# Fitting a minibinder to a ribonuclease H-like protein

The target, a 14.7 kDa ribonuclease H-like protein from Bacteria candidate phyla: MLLLYTDGGSRGNPGPAAIGAVLYSETQQLLDFAAEYKGVLTNNQAEYLGLLAGLDLAKKHANESLTVYMDSELVVKQMKGEYKVKHPDIIPLKAKVDSILVNFSQVNFVHIERAKNKFADKLVNIALDSAANA

The starting 66-residue minibinder: QIDEDLFELMEQLAKKIASLNKELYEIEKSKDGDEEKKKEIRERIDEFKKKVMKLYDRIFSAFFRR

The predicted pose of the binder on its target:
């Protein structure tokens, strides 16, 4: 089983946006991570791009089960089918996520507090700060 | 506690990775198509990631094997 922590954020809504993703083994060995500037986006777009970036890291471990931790309650509920995705900017991102999920034997989405998502959150801020200084 | 120490040790390398990813973003946005430059940047990112993961493994193995 793989453990994936993702975050996405923007400075403004919309505003400069970045993603952070951290992939662990079940024994919490760090397997991979990402910190990437993504341009000007809404917060919700950034969260979905963070999820996409994380899934891209995880797909190298095909046929594993996966638990995804996110501090966005909205995205978690949308991925669990509890809320419908209606926004035209999010629909194609959700479709891309769904296409990658088929690589895993089972995927669970878990909402966590931001305080429990510190590494992914830090990576977002590192990427935003790096882009602002460029 | 350990998560905070890990973030401090990894921050310098993560900043280098983020800067390289920003260069990739700019090249892709400009649509220059310089595939050789993009490949070089991706290789450098991979090298820095390996250093971070190796450091993490040593630190967390020492703490979690107790």
């Amino acid at each position: 089983m793989l453990l994936l922590y993702t975050d996405g954020g923007s400075r403004g809504n919309p505003g400069p946006a970045a993603i952070g993703a951290v992939l662990y083994s079940e024994t919490q060995q760090l397997l991979d991570f990402a910190a990437e500037y993504k341009g000007v986006l809404t917060n919700n777009q950034a969260e979905y791009l963070g999820l996409l970036a994380g899934l891209d890291l995880a797909k190298k471990h095909a046929n594993e089960s996966l638990t995804v931790y996110m501090d966005s309650e909205l995205v978690v509920k949308q991925m669990k089918g509890e809320y419908k995705v209606k926004h035209p900017d999010i629909i194609p991102l959700k479709a891309k996520v769904d296409s990658i999920l088929v690589n895993f034997s089972q995927v669970n989405f878990v909402h966590i507090e931001r305080a429990k998502n510190k590494f992914a959150d830090k990576l977002v801020n590192i990427a935003l700060d790096s882009a602002a200084n460029a | 506690q350990i998560d905070e120490d890990l973030f401090e040790l990894m921050e310098q390398l993560a900043k280098k990775i983020a800067s390289l990813n920003k260069e990739l973003y700019e090249i892709e946005k400009s649509k220059d198509g310089d595939e050789e430059k993009k490949k070089e940047i991706r290789e450098r990112i991979d090298e820095f990631k390996k250093k971070v993961m190796k450091l993490y493994d040593r630190i967390f193995s020492a703490f979690f094997r107790r």

The site combines target strands, carrying Y24, D32, F33 and Y37, with a helix bearing F119, K122, I126 and A131, and a loop containing Q29 and L30. The binder's first helix lies across the strands and helix, while its second runs past F33 toward the loop.

Structures and binding outcomes here are all computed predictions, not measurements. Each variant is built from, and compared with, the best design so far, called the incumbent. Changes always refer to binder residues.

## 1. What do F7D and M10F do in the first helix?

Prediction: Computed binding goes down. Neither original residue has a steady contact with the target. F10 reaches target F119 and D7 stays unengaged, while binder Y56 loses its hydrogen bond to the backbone of target Q28. The contacts do not clearly explain the decline.

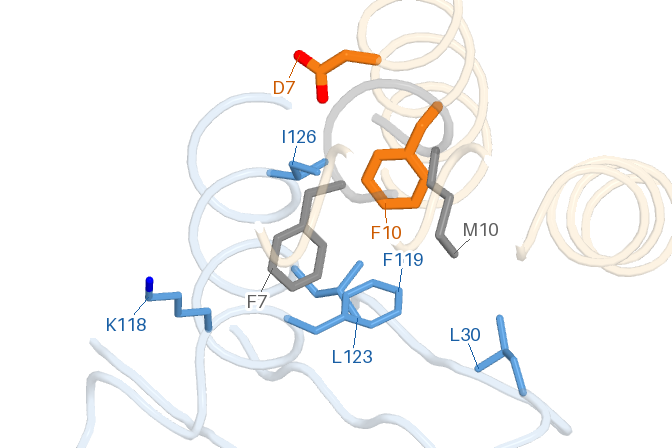
M10F and F7D near target F119, L123 and I126, with old side chains gray, new ones orange and target residues blue. Dashes in these pictures mark polar contacts in a single prediction; a bond that most other predictions lack is treated as absent in the text.

## 2. How does the binder respond to E11S and K22E?

Prediction: The pair is predicted to impair binding severely. Serine gives up the salt bridge from E11 to target K122. K22 lies against target Y37 and A131, whereas glutamate keeps only A131. Lysine's longer hydrocarbon stretch may suit the aromatic ring better, though either change could be responsible.

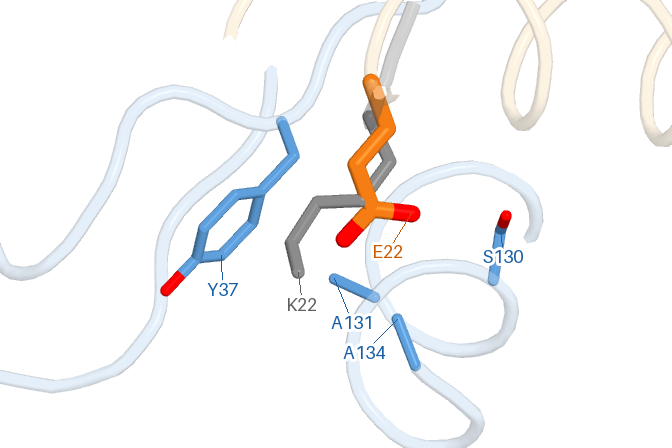
K22E beside target Y37, S130, A131 and A134.

## 3. What follows from I17V and M53V?

Prediction: Computed binding goes up, and this variant becomes the incumbent. V17 still meets target F33. In the second helix, V53 keeps methionine's contact with target L30 but lets go of L31. Compact hydrophobic side chains may let the helices seat more comfortably, but the contacts, including lost hydrogen bonds to target S130 and Q28, offer no clear reason for the gain.

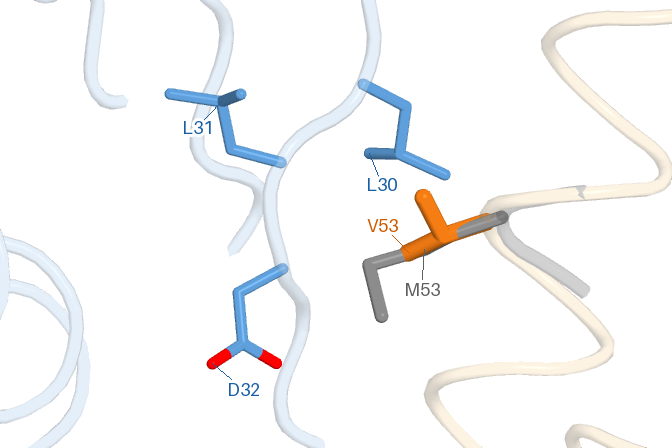
M53V beside target L30, L31 and D32.

## 4. What happens with E11D and A18M?

Prediction: Computed binding drops steeply, and the model cannot place the binder reliably. In the incumbent, A18 nestles against target I126 and A127, where methionine may be too large. Aspartate also shortens the side chain that reaches target K122, so the cause remains uncertain.

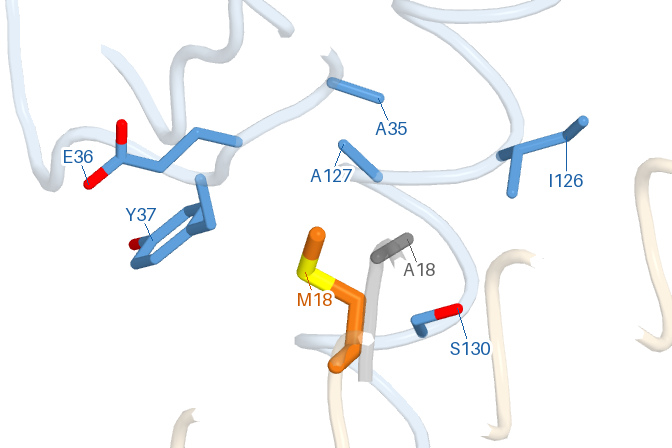
A18M among target Y37, I126, A127 and S130.

## 5. How do V17W and Y56R fare?

Prediction: A large loss of binding is expected, again with no trustworthy arrangement of the complex. V17 rests on target F33, and Y56 on target Y24 and L30. Tryptophan may crowd the first spot, while arginine brings charge to a largely hydrophobic one. Their effects cannot be separated.

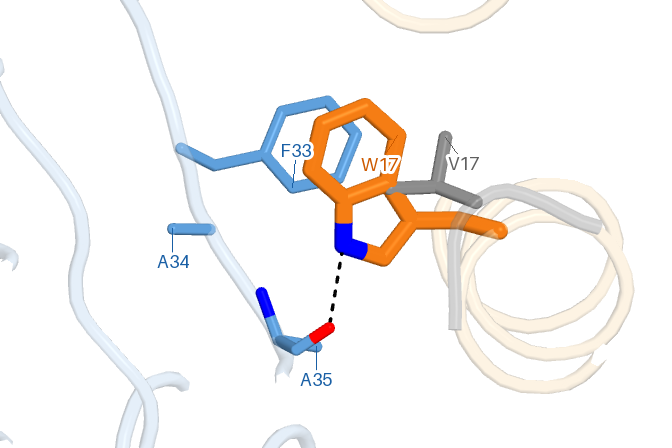
V17W beside target F33, A34 and A35.

## 6. Do S19Q and D57S make a difference?

Prediction: Computed binding stays about level. Glutamine, like the serine before it, only grazes target S130. S57 preserves the hydrogen bond that aspartate makes to target Q29, suggesting that a negative charge is unnecessary here.

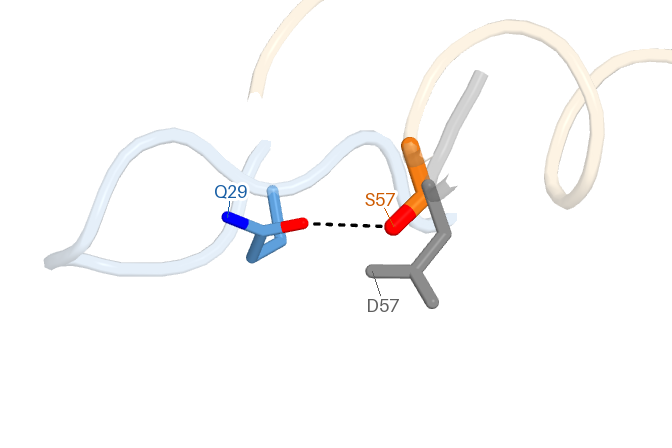
D57S next to target Q29.

## 7. What comes of K22Y and D57F?

Prediction: These changes are predicted to improve binding, and both pass into the new incumbent. Y22 keeps lysine's contacts with target Y37 and A131 and extends to A134. F57 replaces a hydrogen bond to target Q29 with close contact against that residue. A broad ring plausibly covers the patch around target Y37 better than a flexible lysine, although the gain belongs to the pair.

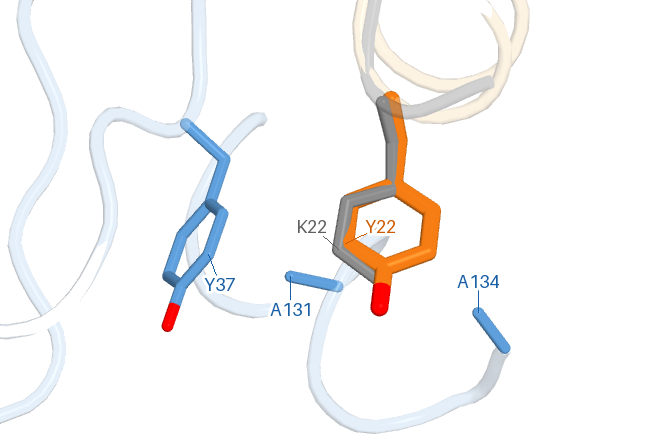
K22Y beside target Y37, A131 and A134.

## 8. What is the effect of N21M and Y22T?

Prediction: Computed binding falls sharply. M21 touches target A34, A35 and E36, but cannot make asparagine's hydrogen bond to the A35 backbone. T22 retains target A131 while losing Y37 and A134. As with K22E, a substantial decline accompanies the loss of contact between position 22 and target Y37, hinting that this contact matters.

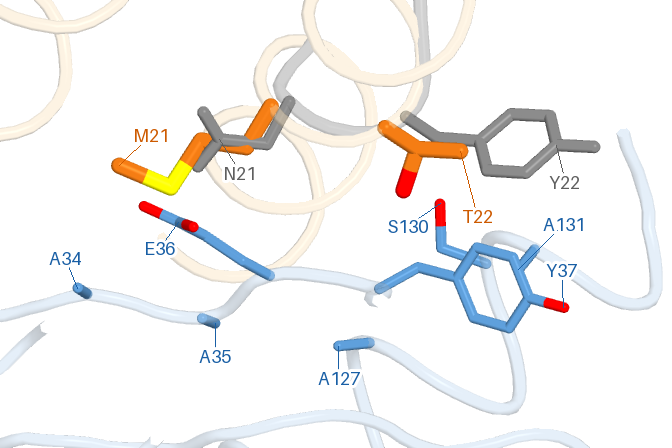
Y22T and N21M near target A35, E36, Y37 and A131.

## 9. Where do G33V and Y56H lead?

Prediction: Expected binding is essentially unchanged. Binder position 33 lies in a loop and makes no lasting target contact either way. Y56 touches target Y24, Q29 and L30, whereas histidine keeps only L30. A smaller ring seems sufficient here.

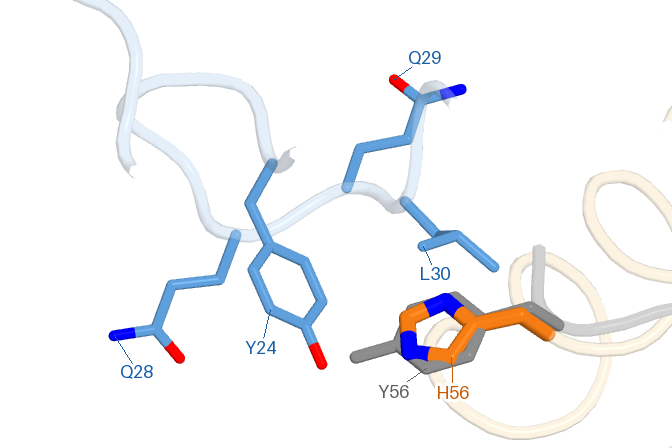
Y56H near target Y24, Q28, Q29 and L30.

## 10. How does the complex take E11Q and K49E?

Prediction: The variant is predicted to impair binding greatly. The binder shifts, and neither new residue holds on to the target. Q11 forfeits the salt bridge to target K122. K49 forms a salt bridge with target D32, hydrogen bonds to the F33 backbone and leans on F33, and all of this disappears. Glutamate cannot donate that hydrogen bond and would repel D32, making it a likely culprit.

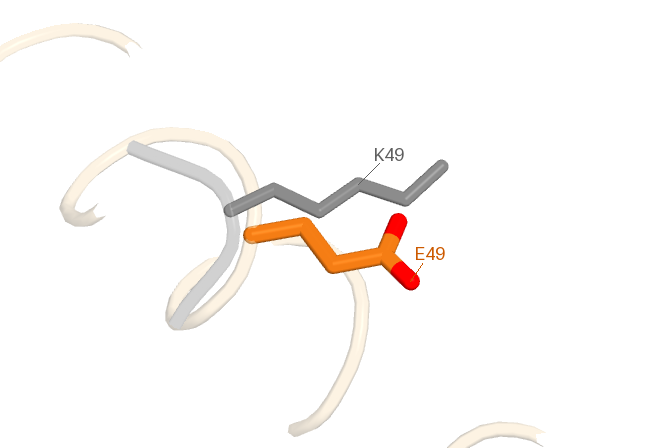
K49E, with the old binder laid onto the new pose and no target residue close enough to draw.

## 11. What about E11N and Y22F?

Prediction: Computed binding holds steady. F22 meets target Y37, A131 and A134 just as tyrosine does, so the ring appears to matter more than its hydroxyl. N11 merely brushes target K122. That salt bridge therefore looks dispensable, shifting suspicion in earlier variants toward K22E, A18M and K49E.

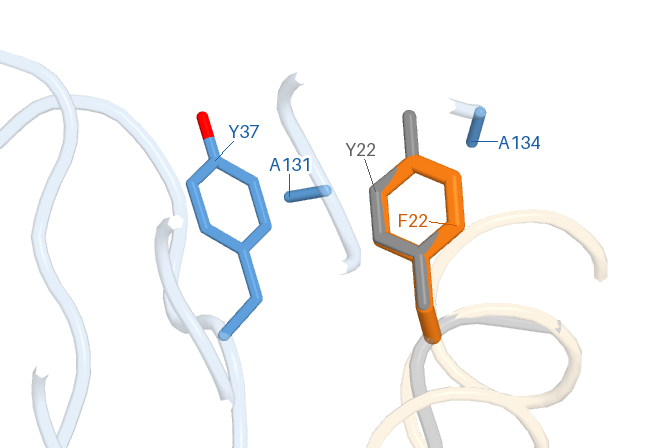
Y22F beside target Y37, A131 and A134.

## 12. What do V53I and F57P bring to the second helix?

Prediction: Little changes in computed binding. I53 adds target L31 to valine's contact with L30, and binder Y56 gains a hydrogen bond to target Y24. P57 loses phenylalanine's contact with target Q29. These effects may cancel, or the ring at 57 may contribute little.

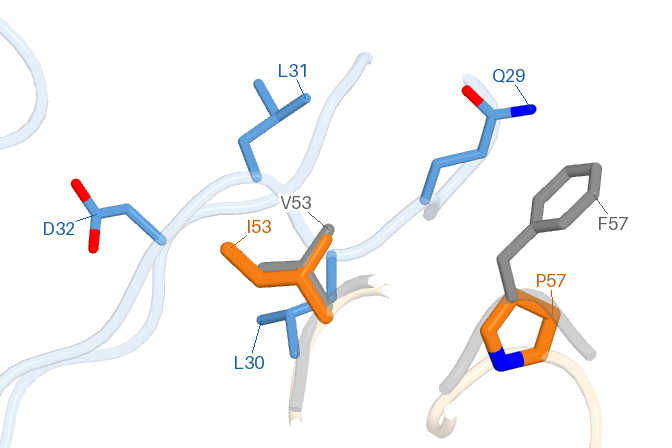
V53I and F57P along target Q29, L30, L31 and D32.

## 13. Do E11I and R58E alter the picture?

Prediction: Binding is expected to stay much the same. Isoleucine lies against target K122 without glutamate's salt bridge, further suggesting that the charge pair is optional. Binder position 58 has no steady target contact with either charge.

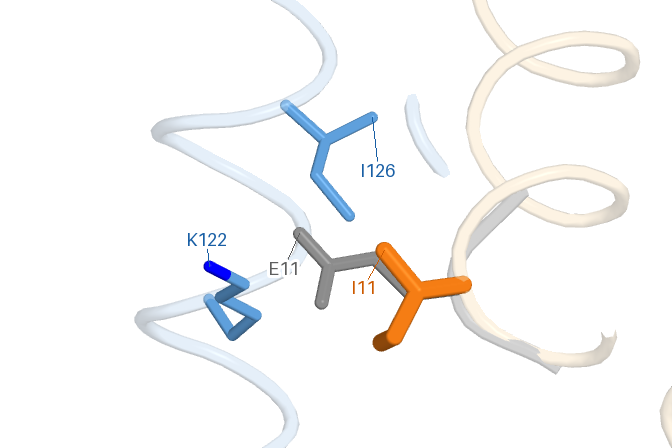
E11I beside target K122 and I126.

## 14. What results from E11H and V17L?

Prediction: Computed binding goes down a long way. H11 leaves target K122 for I126. L17 still touches target F33, but binder A14 loses contact with that ring, and binder Y56 parts from target Y24. Since position 11 can do without its salt bridge, leucine's different branching may be unsettling the fit around F33, though histidine could also contribute.

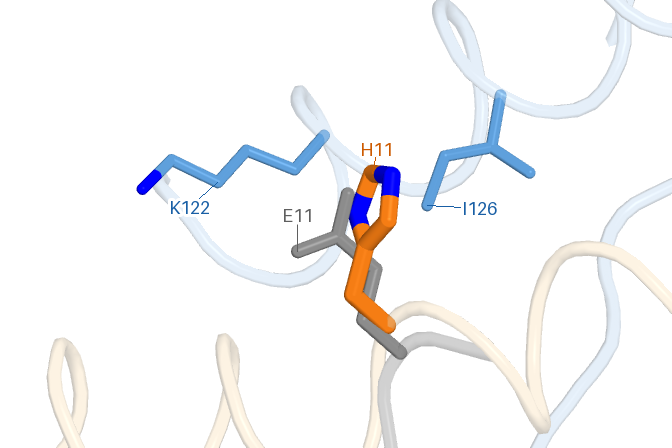
E11H beside target K122 and I126.

## 15. How do N21D and V52A play out?

Prediction: The pair is roughly neutral for computed binding. D21 loses the hydrogen bond to the backbone of target A35 and puts a negative charge near target E36. A52, like valine, still reaches target F33. Tolerance of this unpromising aspartate suggests that Y22T may be the more damaging change in variant 8.

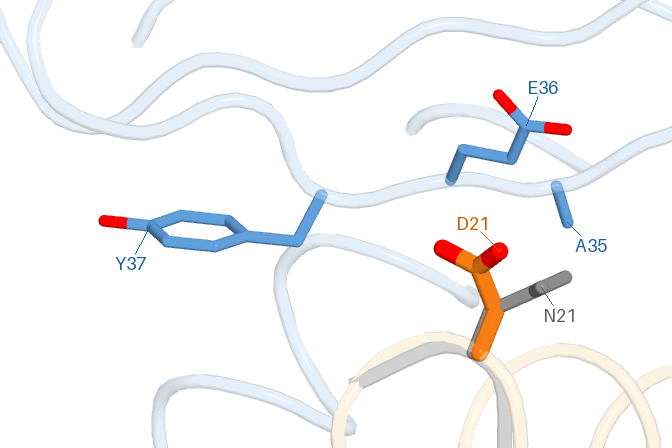
N21D beside target A35, E36 and Y37.

## 16. What happens with I2S and A14I?

Prediction: Computed binding goes up, making this the incumbent. Position 2, in a binder loop, has no steady target contact before or after. A14 touches only target F33, whereas isoleucine also reaches F119, L123 and I126. Filling this hydrophobic space between the target's strand and helix is the likely source of the gain, even though binder A18 loses contact with target A127.

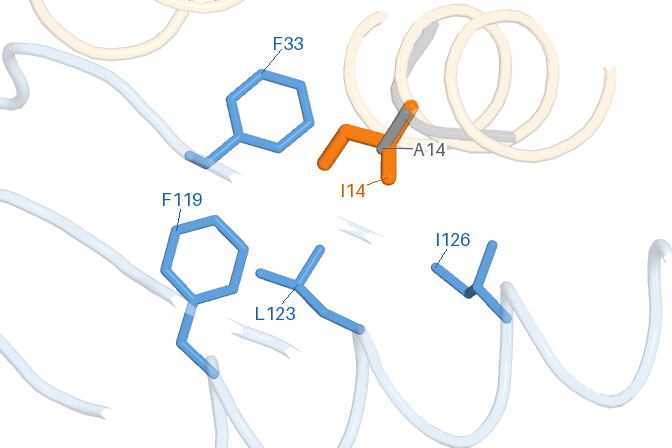
A14I among target F33, F119, L123 and I126.

## 17. What do Y25W and R44Q do?

Prediction: Computed binding scarcely moves. Tryptophan covers target Y37, K38 and G39, the same stretch as tyrosine, so its larger ring finds no new partner. Binder position 44, in the second helix, has no lasting target contact as arginine or glutamine.

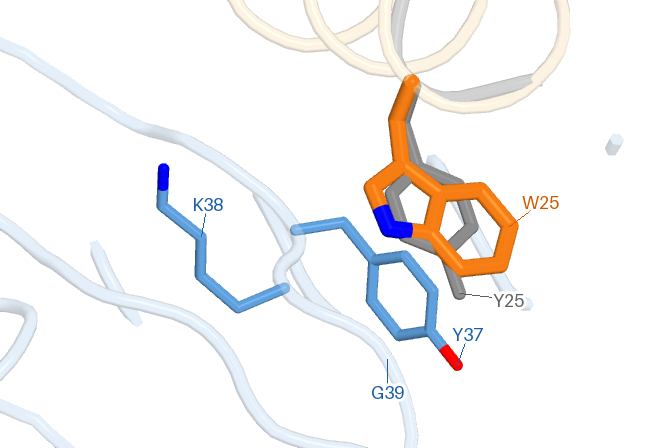
Y25W along target Y37, K38 and G39.

## 18. And Y25W paired with K51A?

Prediction: Expected binding again matches the incumbent's fairly closely. W25 repeats tyrosine's contacts, and binder position 51 stays unengaged as lysine or alanine. The same result with different accompanying changes suggests that either ring serves at 25.

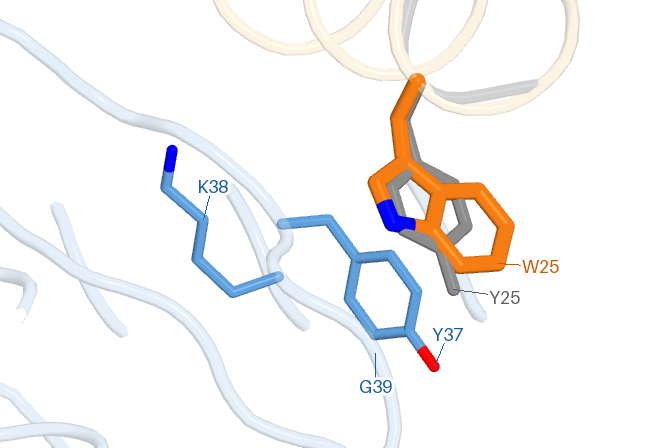
Y25W beside target Y37, K38 and G39.

## 19. What follows from L24I and R44Q?

Prediction: Computed binding shows no appreciable change. Neither binder position, one in each helix, holds a target contact before or after. Both changes keep the general character of the side chain, hydrophobic at 24 and polar at 44, which may explain the tolerance.

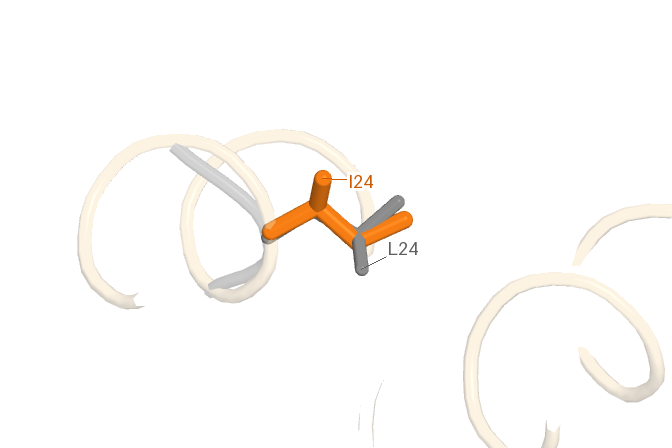
L24I, with no target residue close enough to draw.

## The best design

The best overall is variant 16, which carries I2S, A14I, V17 from I17V, K22Y, M53V and D57F. It is predicted to bind far better than the starting design, with a confidently modelled interface.

Its sequence: QSDEDLFELMEQLIKKVASLNYELYEIEKSKDGDEEKKKEIRERIDEFKKKVVKLYFRIFSAFFRR

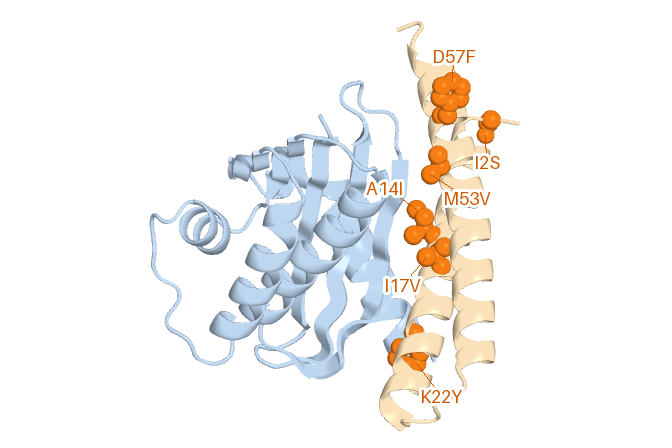
The final complex, with the target pale blue, the binder pale orange and side chains that differ from the start as orange spheres.

## What this target wants from a binder

The predictions favor a closely fitted hydrophobic center around target F33. Isoleucine at binder position 14 links that ring to target F119, L123 and I126, with compact valine at 17 and small alanine at 18 alongside. Farther along the first helix, they favor aromatic rings: tyrosine or phenylalanine at 22, against target Y37, A131 and A134, and tyrosine or tryptophan at 25, over target Y37 to G39.

In the second helix, they favor keeping K49, which complements target D32 and the F33 backbone. Valine or isoleucine at 53 and a ring at 56 cover target L30. F57 is retained but not clearly needed, and both the salt bridge from binder E11 and the hydrogen bond from binder N21 appear optional.

The predictions discourage leucine or tryptophan at 17, methionine at 18, glutamate or threonine at 22, glutamate at 49 and arginine at 56. Each appears only alongside another change, so these cautions remain inferences.